Researcher: The target is a GFA family protein from Pseudomonadota: MTAAETTPTFEGGCLCGAVRYRFDGLPLSSSNCFCRSCRLASGATPVGWVVVARQHFRWLQGAPALFNSSPGVTRGFCARCGSPLSYQHADSPGEIELTTGTLDEPDRCPPTREIFHADRVAWAPSDAQLPHHAHGSSEPPLPG

The starting design is an antibody Fv: VH: QVQLQESGPGLVAPSQSLSITCTVSGFKLKFSIINWVRQPPGKGLEWLGMIDAVGSADYNSALKSRLSISKDNSKSQVFLKMNSLHTDDTARYYCARSYYDGLLYWGQGTTLTVSS VL: DIVLTQSPASLSASVGETVTITCRASGNIDSKLAWYQQKQGKSPQLLVYSASELVDGVPSRFSGSGSGTQYSLKINSLQPEDFGSYYCQHSYRPPSTFGGGTKLEIK

Predicted starting complex, target first:
Amino acid sequence: MTAAETTPTFEGGCLCGAVRYRFDGLPLSSSNCFCRSCRLASGATPVGWVVVARQHFRWLQGAPALFNSSPGVTRGFCARCGSPLSYQHADSPGEIELTTGTLDEPDRCPPTREIFHADRVAWAPSDAQLPHHAHGSSEPPLPG
Amino acid sequence: QVQLQESGPGLVAPSQSLSITCTVSGFKLKFSIINWVRQPPGKGLEWLGMIDAVGSADYNSALKSRLSISKDNSKSQVFLKMNSLHTDDTARYYCARSYYDGLLYWGQGTTLTVSS
Amino acid sequence: DIVLTQSPASLSASVGETVTITCRASGNIDSKLAWYQQKQGKSPQLLVYSASELVDGVPSRFSGSGSGTQYSLKINSLQPEDFGSYYCQHSYRPPSTFGGGTKLEIK
Repeated sequence: MTAAETTPTFEGGCLCGAVRYRFDGLPLSSSNCFCRSCRLASGATPVGWVVVARQHFRWLQGAPALFNSSPGVTRGFCARCGSPLSYQHADSPGEIELTTGTLDEPDRCPPTREIFHADRVAWAPSDAQLPHHAHGSSEPPLPG
Repeated sequence: QVQLQESGPGLVAPSQSLSITCTVSGFKLKFSIINWVRQPPGKGLEWLGMIDAVGSADYNSALKSRLSISKDNSKSQVFLKMNSLHTDDTARYYCARSYYDGLLYWGQGTTLTVSS
Repeated sequence: DIVLTQSPASLSASVGETVTITCRASGNIDSKLAWYQQKQGKSPQLLVYSASELVDGVPSRFSGSGSGTQYSLKINSLQPEDFGSYYCQHSYRPPSTFGGGTKLEIK
């Protein structure tokens, strides 16, 4: 933002178009996650996530199917095409995470860190320019 | 605002082919699901098929061998083609945009008459 | 294919009455059901989606209900503008199908 101030908007959705979402304002954070649960839920490693405040988020079209993958964790996906879309913690009720790959313009939300690096599949590429967290982002990054 | 508008030939002879174009505006076709529905005079609604955001189509089972749905995102157009027309294909043809499990936005429809 | 059977096929009612139209599916459609109103010479208008969710701007006298294979549209306090044809549609799995319709006539 330079001379004129506007709140940026972001939209995204699943492969088939049945589920669409929007959020206003920059994400609170952006990470690439290497954990086993994300890998199995999506069939990809890593999985990119943007964290947004629930008050700035809404579903525009359809609603995801929901799966409780572990205590307090709800994962949303498109029931028609399977696209993994969202992640919510019971411990963080004011936040929702969206898969970066389902944004309409994913280049606008590049990851700024890698999390659960301790779980990384050995052949999966890693970005040496980013901080690497062995587990969650609340832990210090790994040296180096 | 969201608009859909069908255009077609109006009158076609039996055994010929139908091509109807749905031109859309006010939304991005490449992220949308578009349906085709027809209604014979004095009769109910019949779902013909749909095309999803990536261009994959589903069709009415009874008509599948005669139907083809395609689109051109850059022109904001969806196309319905139907071969081997019968007089029973006389109907008003609509395109409509999906909203959840319903069709919220409809075109005005275009009438096709199949007659000698 | 899942077949939707609407009943009644036609219905006459007076202004102020409450009417109920039913839609029975030949198999479970998991509440993936929509209701439409169509006035003569006009395009259909969506009233209800997901069995019970009312479209913004549709009067609150309309309500949808049901689950599994049995669904209903209820119109409380019928108004003169409510006459026309009503259709249900499922979008549970391809192909999507419509019910046969219900013609509502106002006395």

How does it sit on the target?

Modeller: Every structure and outcome here is a computed prediction, with nothing measured in a lab. Numbering is sequential along each chain, not by an antibody scheme.

In CDR-H1, heavy-chain F31 rests against target R20 and D104, and heavy-chain I33 covers target G17 and A18. In CDR-H2, heavy-chain D52 meets target C16 and forms a salt bridge with target R80. Heavy-chain A53 shares a backbone hydrogen bond with that cysteine, while heavy-chain V54 leans on target L15. In CDR-H3, heavy-chain Y100 lies against target Q61 and G62, where a strand gives way to a loop.

Researcher: What happens with heavy-chain Y99M plus light-chain R93E and P94Y?

Modeller: Together they are predicted to boost binding greatly, and this design becomes the running best. Heavy-chain Y99 only grazes target L60 and Q61, whereas the flexible methionine settles against L60 and hydrogen-bonds to Q61 through its backbone. Heavy-chain Y100 shifts its packing from target Q61 and G62 to L60, also pairing backbones with it, and heavy-chain D101 gains a hydrogen bond to the target G62 backbone.

Light-chain position 93 makes no lasting contact either way, while light-chain Y94 newly brushes target R80. CDR-H3 seems to fit the strand better, but no single mutation can take the credit.

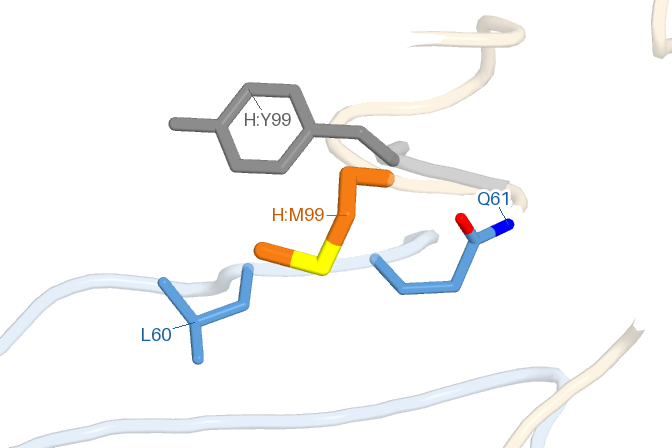
Heavy-chain Y99M beside target L60 and Q61, with the old binder laid onto the new pose, the old side chain gray, the new one orange and target residues blue. In every panel, a dashed line is a polar contact in that particular model; a bond that most other predictions lack is treated as absent in the text.

Researcher: And heavy-chain I33E and V54L with light-chain S52P?

Modeller: That design comes out far behind the running best in the prediction. It has no reliable pose, so its contacts are unknown. Heavy-chain I33 and V54 normally touch target G17 and L15 respectively, while light-chain S52 has no stable partner. Burying a charge or crowding L15 might be responsible.

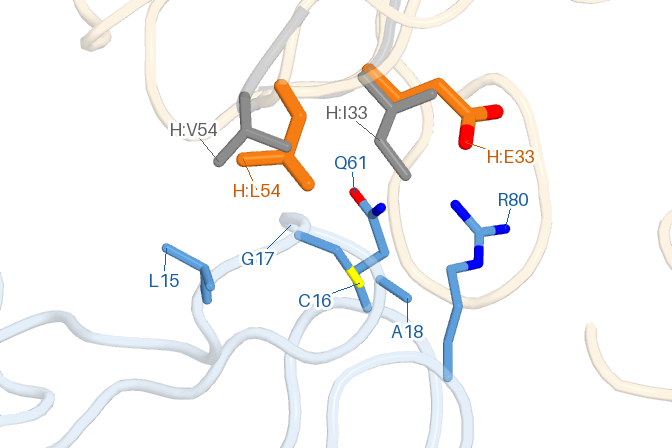
Heavy-chain I33E and V54L with target L15, C16, G17 and A18.

Researcher: What about heavy-chain D52E, A53L and Y100W?

Modeller: They are predicted to diminish binding sharply. The original residues supply the salt bridge to target R80 and backbone bonds to target C16 and L60. Each replacement is larger and could disturb that close fit, but the variant's placement is too uncertain to tell.

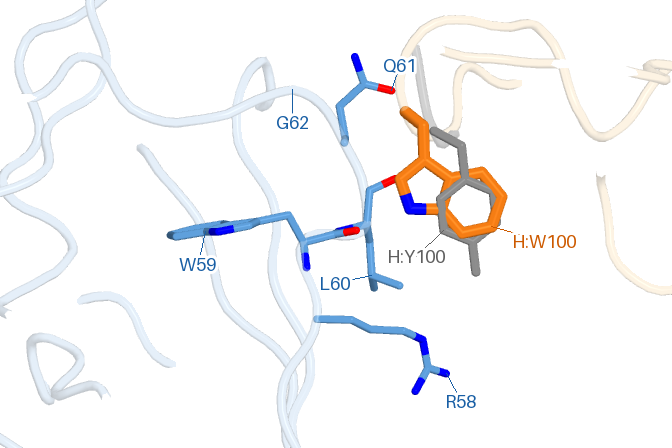
Heavy-chain Y100W, laid onto the earlier pose, near target L60, Q61 and G62.

Researcher: How does heavy-chain V54F fare alone?

Modeller: It falls far behind in the prediction. Valine sits against target L15, whereas the phenylalanine design finds no convincing position. Both residues are hydrophobic, so I infer that this spot has little room for bulk.

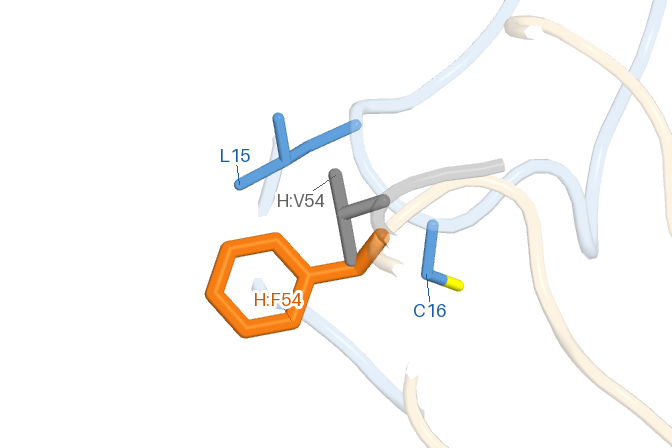
Heavy-chain V54F beside target L15 and C16.

Researcher: And heavy-chain D101S?

Modeller: This mutation is predicted to diminish binding, so aspartate stays. Both residues hydrogen-bond to the backbone of target G62, and the contacts don't explain the difference.

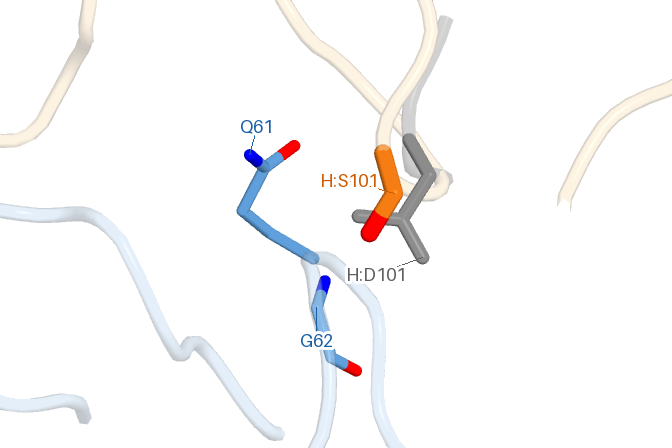
Heavy-chain D101S beside target Q61 and G62.

Researcher: What do heavy-chain D101N and L104G do with light-chain S31G?

Modeller: The design comes out ahead in the prediction, and all three mutations enter the running best. Heavy-chain N101 keeps the bond to target G62 and adds one from its own backbone to target Q61, although heavy-chain Y100 loses its packing against target L60. A neutral amide may suit this spot. Neither of the other mutated positions holds a target contact before or after, but the glycines could contribute by changing loop flexibility.

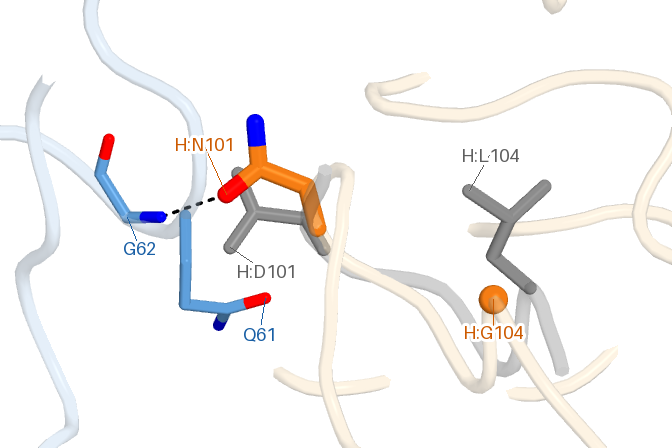
Heavy-chain D101N and L104G with target Q61 and G62.

Researcher: How about heavy-chain F31V, A53I and V54R?

Modeller: Predicted binding diminishes greatly. The original residues meet target D104, C16 and L15 respectively, and no dependable arrangement replaces those contacts. Arginine fits the idea of crowding near L15, though losing the aromatic ring or enlarging the alanine could matter too.

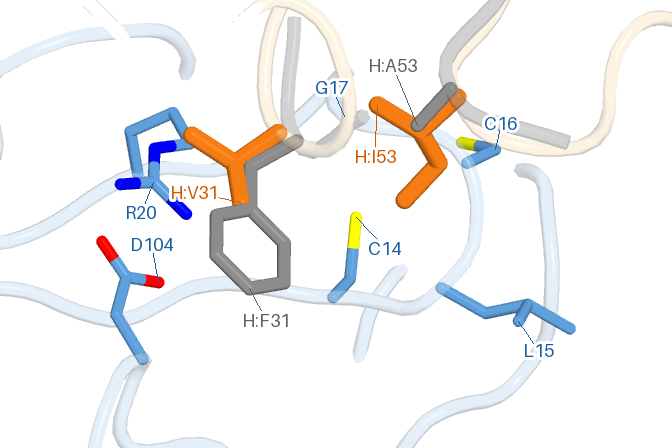
Heavy-chain F31V and A53I, laid onto the earlier pose, near target C16, R20 and D104.

Researcher: And heavy-chain K28Y, D52Y and N101H?

Modeller: The prediction puts this design far behind, with its pose unresolved. In the running best, heavy-chain K28 skims target E105, heavy-chain D52 pairs with target R80, and heavy-chain N101 bonds to target Q61 and G62. Tyrosine cannot replace the aspartate's negative charge, which is one plausible cause.

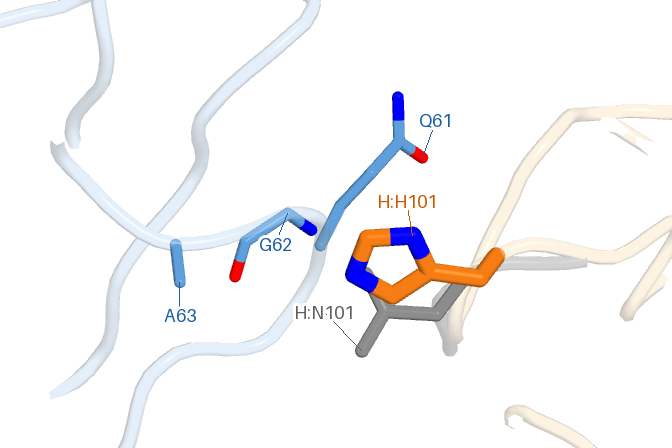
Heavy-chain N101H near target Q61, G62 and A63.

Researcher: What follows from heavy-chain F31Y and Y100H with light-chain Y94N?

Modeller: They are predicted to diminish binding steeply. The mutations affect, in order, residues that rest on target D104, bond to the target L60 backbone and brush target R80. Without a trustworthy new pose, I can't say which change matters most.

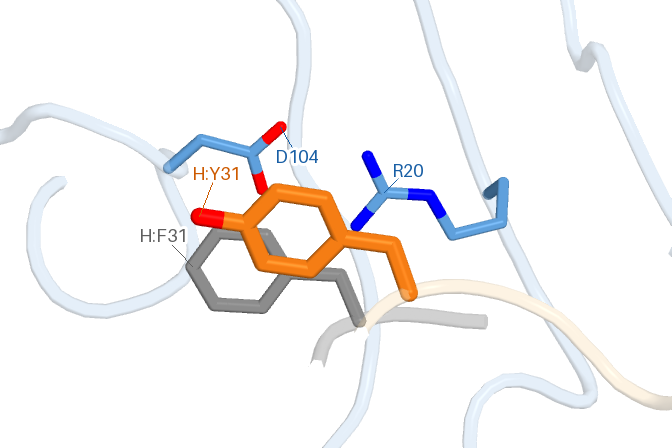
Heavy-chain F31Y beside target R20 and D104.

Researcher: And heavy-chain F31Q, I33L and G102R?

Modeller: This design also lands far behind in the prediction and cannot be placed reliably. It removes the ring against target D104, changes the branching over target G17 and A18, and puts a long, charged residue where glycine just reaches target Q61. Any of these could spoil the fit.

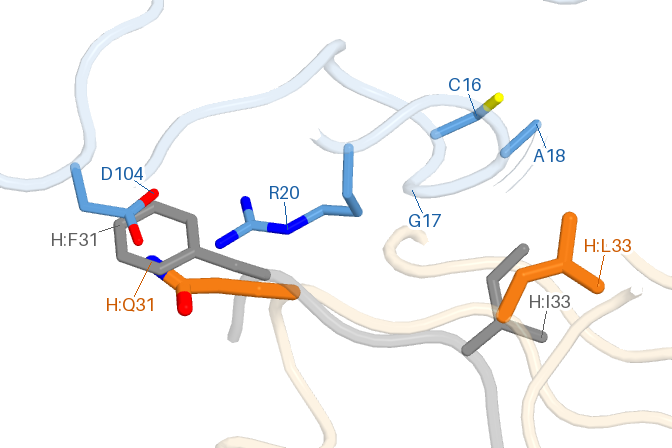
Heavy-chain I33L and F31Q with target G17, A18, R20 and D104.

Researcher: What does light-chain Y94S do by itself?

Modeller: It is predicted to diminish binding greatly. Tyrosine touches target R80 only lightly, and serine keeps no regular contact. So faint a touch doesn't explain so large an effect, though the ring might also support neighbouring binder loops.

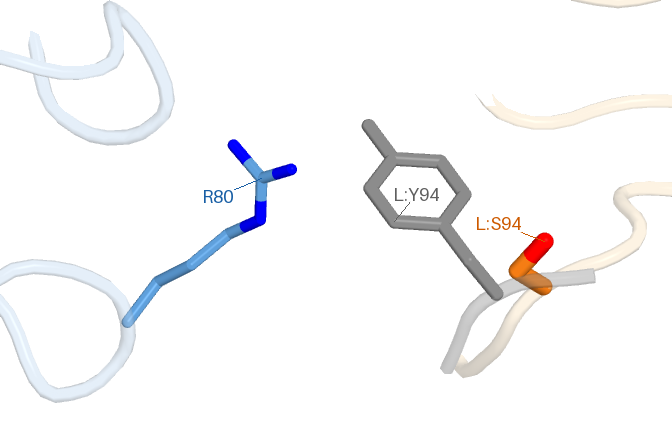
Light-chain Y94S with target R80.

Researcher: How do heavy-chain F31L, I33D and S98V fare?

Modeller: They trail the running best by a wide margin in the prediction. Beforehand, the phenylalanine meets target D104, the isoleucine covers target G17 and A18, and the serine grazes target Q61. Afterwards there is no credible pose. An acid may be poorly suited to covering those small nonpolar residues, but its effect isn't isolated.

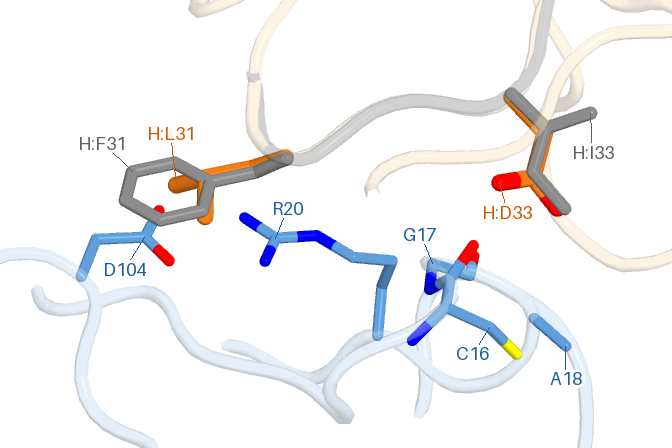
Heavy-chain F31L and I33D, laid onto the earlier pose, near target G17, A18, R20 and D104.

Researcher: And heavy-chain S98L alone?

Modeller: It is predicted to boost binding and joins the running best. Leucine lies against target Q61, which serine hardly reaches. The longer side chain probably covers more of the glutamine, enough to outweigh the loss of heavy-chain M99's backbone bond to it.

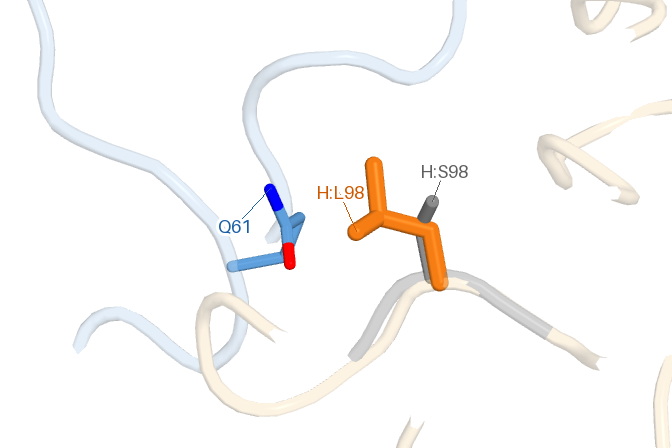
Heavy-chain S98L beside target Q61.

Researcher: What about heavy-chain K28N, F31W and L98A?

Modeller: That design comes out far behind in the prediction. Asparagine loses lysine's faint touch on target E105, tryptophan keeps target D104 but loses target R20, and alanine scarcely reaches target Q61. Reduced packing at both patches is a likely cause, though the mutations' shares are unknown.

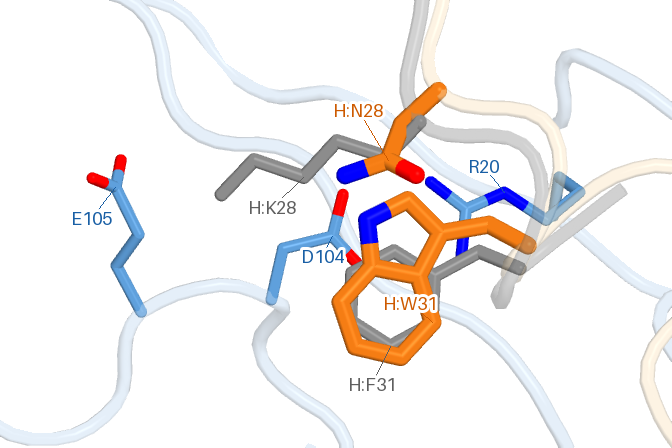
Heavy-chain F31W and K28N with target R20, D104 and E105.

Researcher: Which design is best overall?

Modeller: The one carrying heavy-chain S98L, Y99M, D101N and L104G with light-chain S31G, R93E and P94Y. It comes out far ahead of the start in the prediction, with a confidently modelled interface.

Its sequence is: VH: QVQLQESGPGLVAPSQSLSITCTVSGFKLKFSIINWVRQPPGKGLEWLGMIDAVGSADYNSALKSRLSISKDNSKSQVFLKMNSLHTDDTARYYCARLMYNGLGYWGQGTTLTVSS VL: DIVLTQSPASLSASVGETVTITCRASGNIDGKLAWYQQKQGKSPQLLVYSASELVDGVPSRFSGSGSGTQYSLKINSLQPEDFGSYYCQHSYEYPSTFGGGTKLEIK

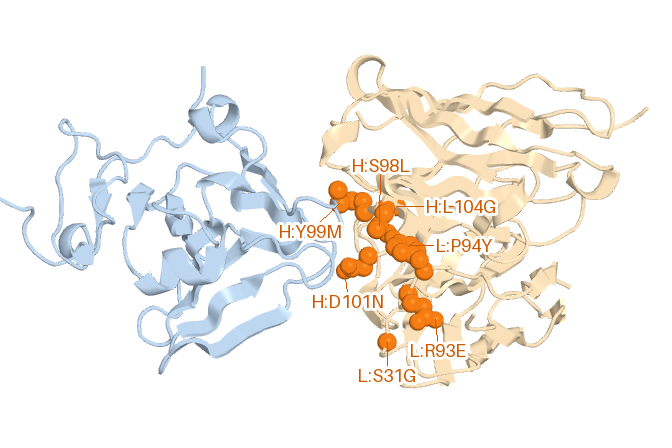
The whole final complex, with the target pale blue, the binder pale orange and side chains that differ from the start as orange spheres.

Researcher: What does this target want from a binder?

Modeller: The predictions favor a close fit at two patches. At the first, they favor heavy-chain F31's ring against target R20 and D104, nonpolar heavy-chain I33 over target G17 and A18, and acidic heavy-chain D52 facing target R80. Compact heavy-chain A53 and V54 suit target C16 and L15.

At the second, along target L60 to G62, they favor hydrophobic packing from heavy-chain L98 and M99, with backbone-mediated hydrogen bonds from heavy-chain Y100 and N101. They also favor keeping light-chain Y94, despite its slight contact.

The clearest things to avoid are a bulky ring at heavy-chain 54 and serine at heavy-chain 101 or light-chain 94. Acids at heavy-chain 33, larger residues at heavy-chain 52 and 53, and replacements for heavy-chain F31 or Y100 also look unfavorable, but that evidence comes only from combined mutations.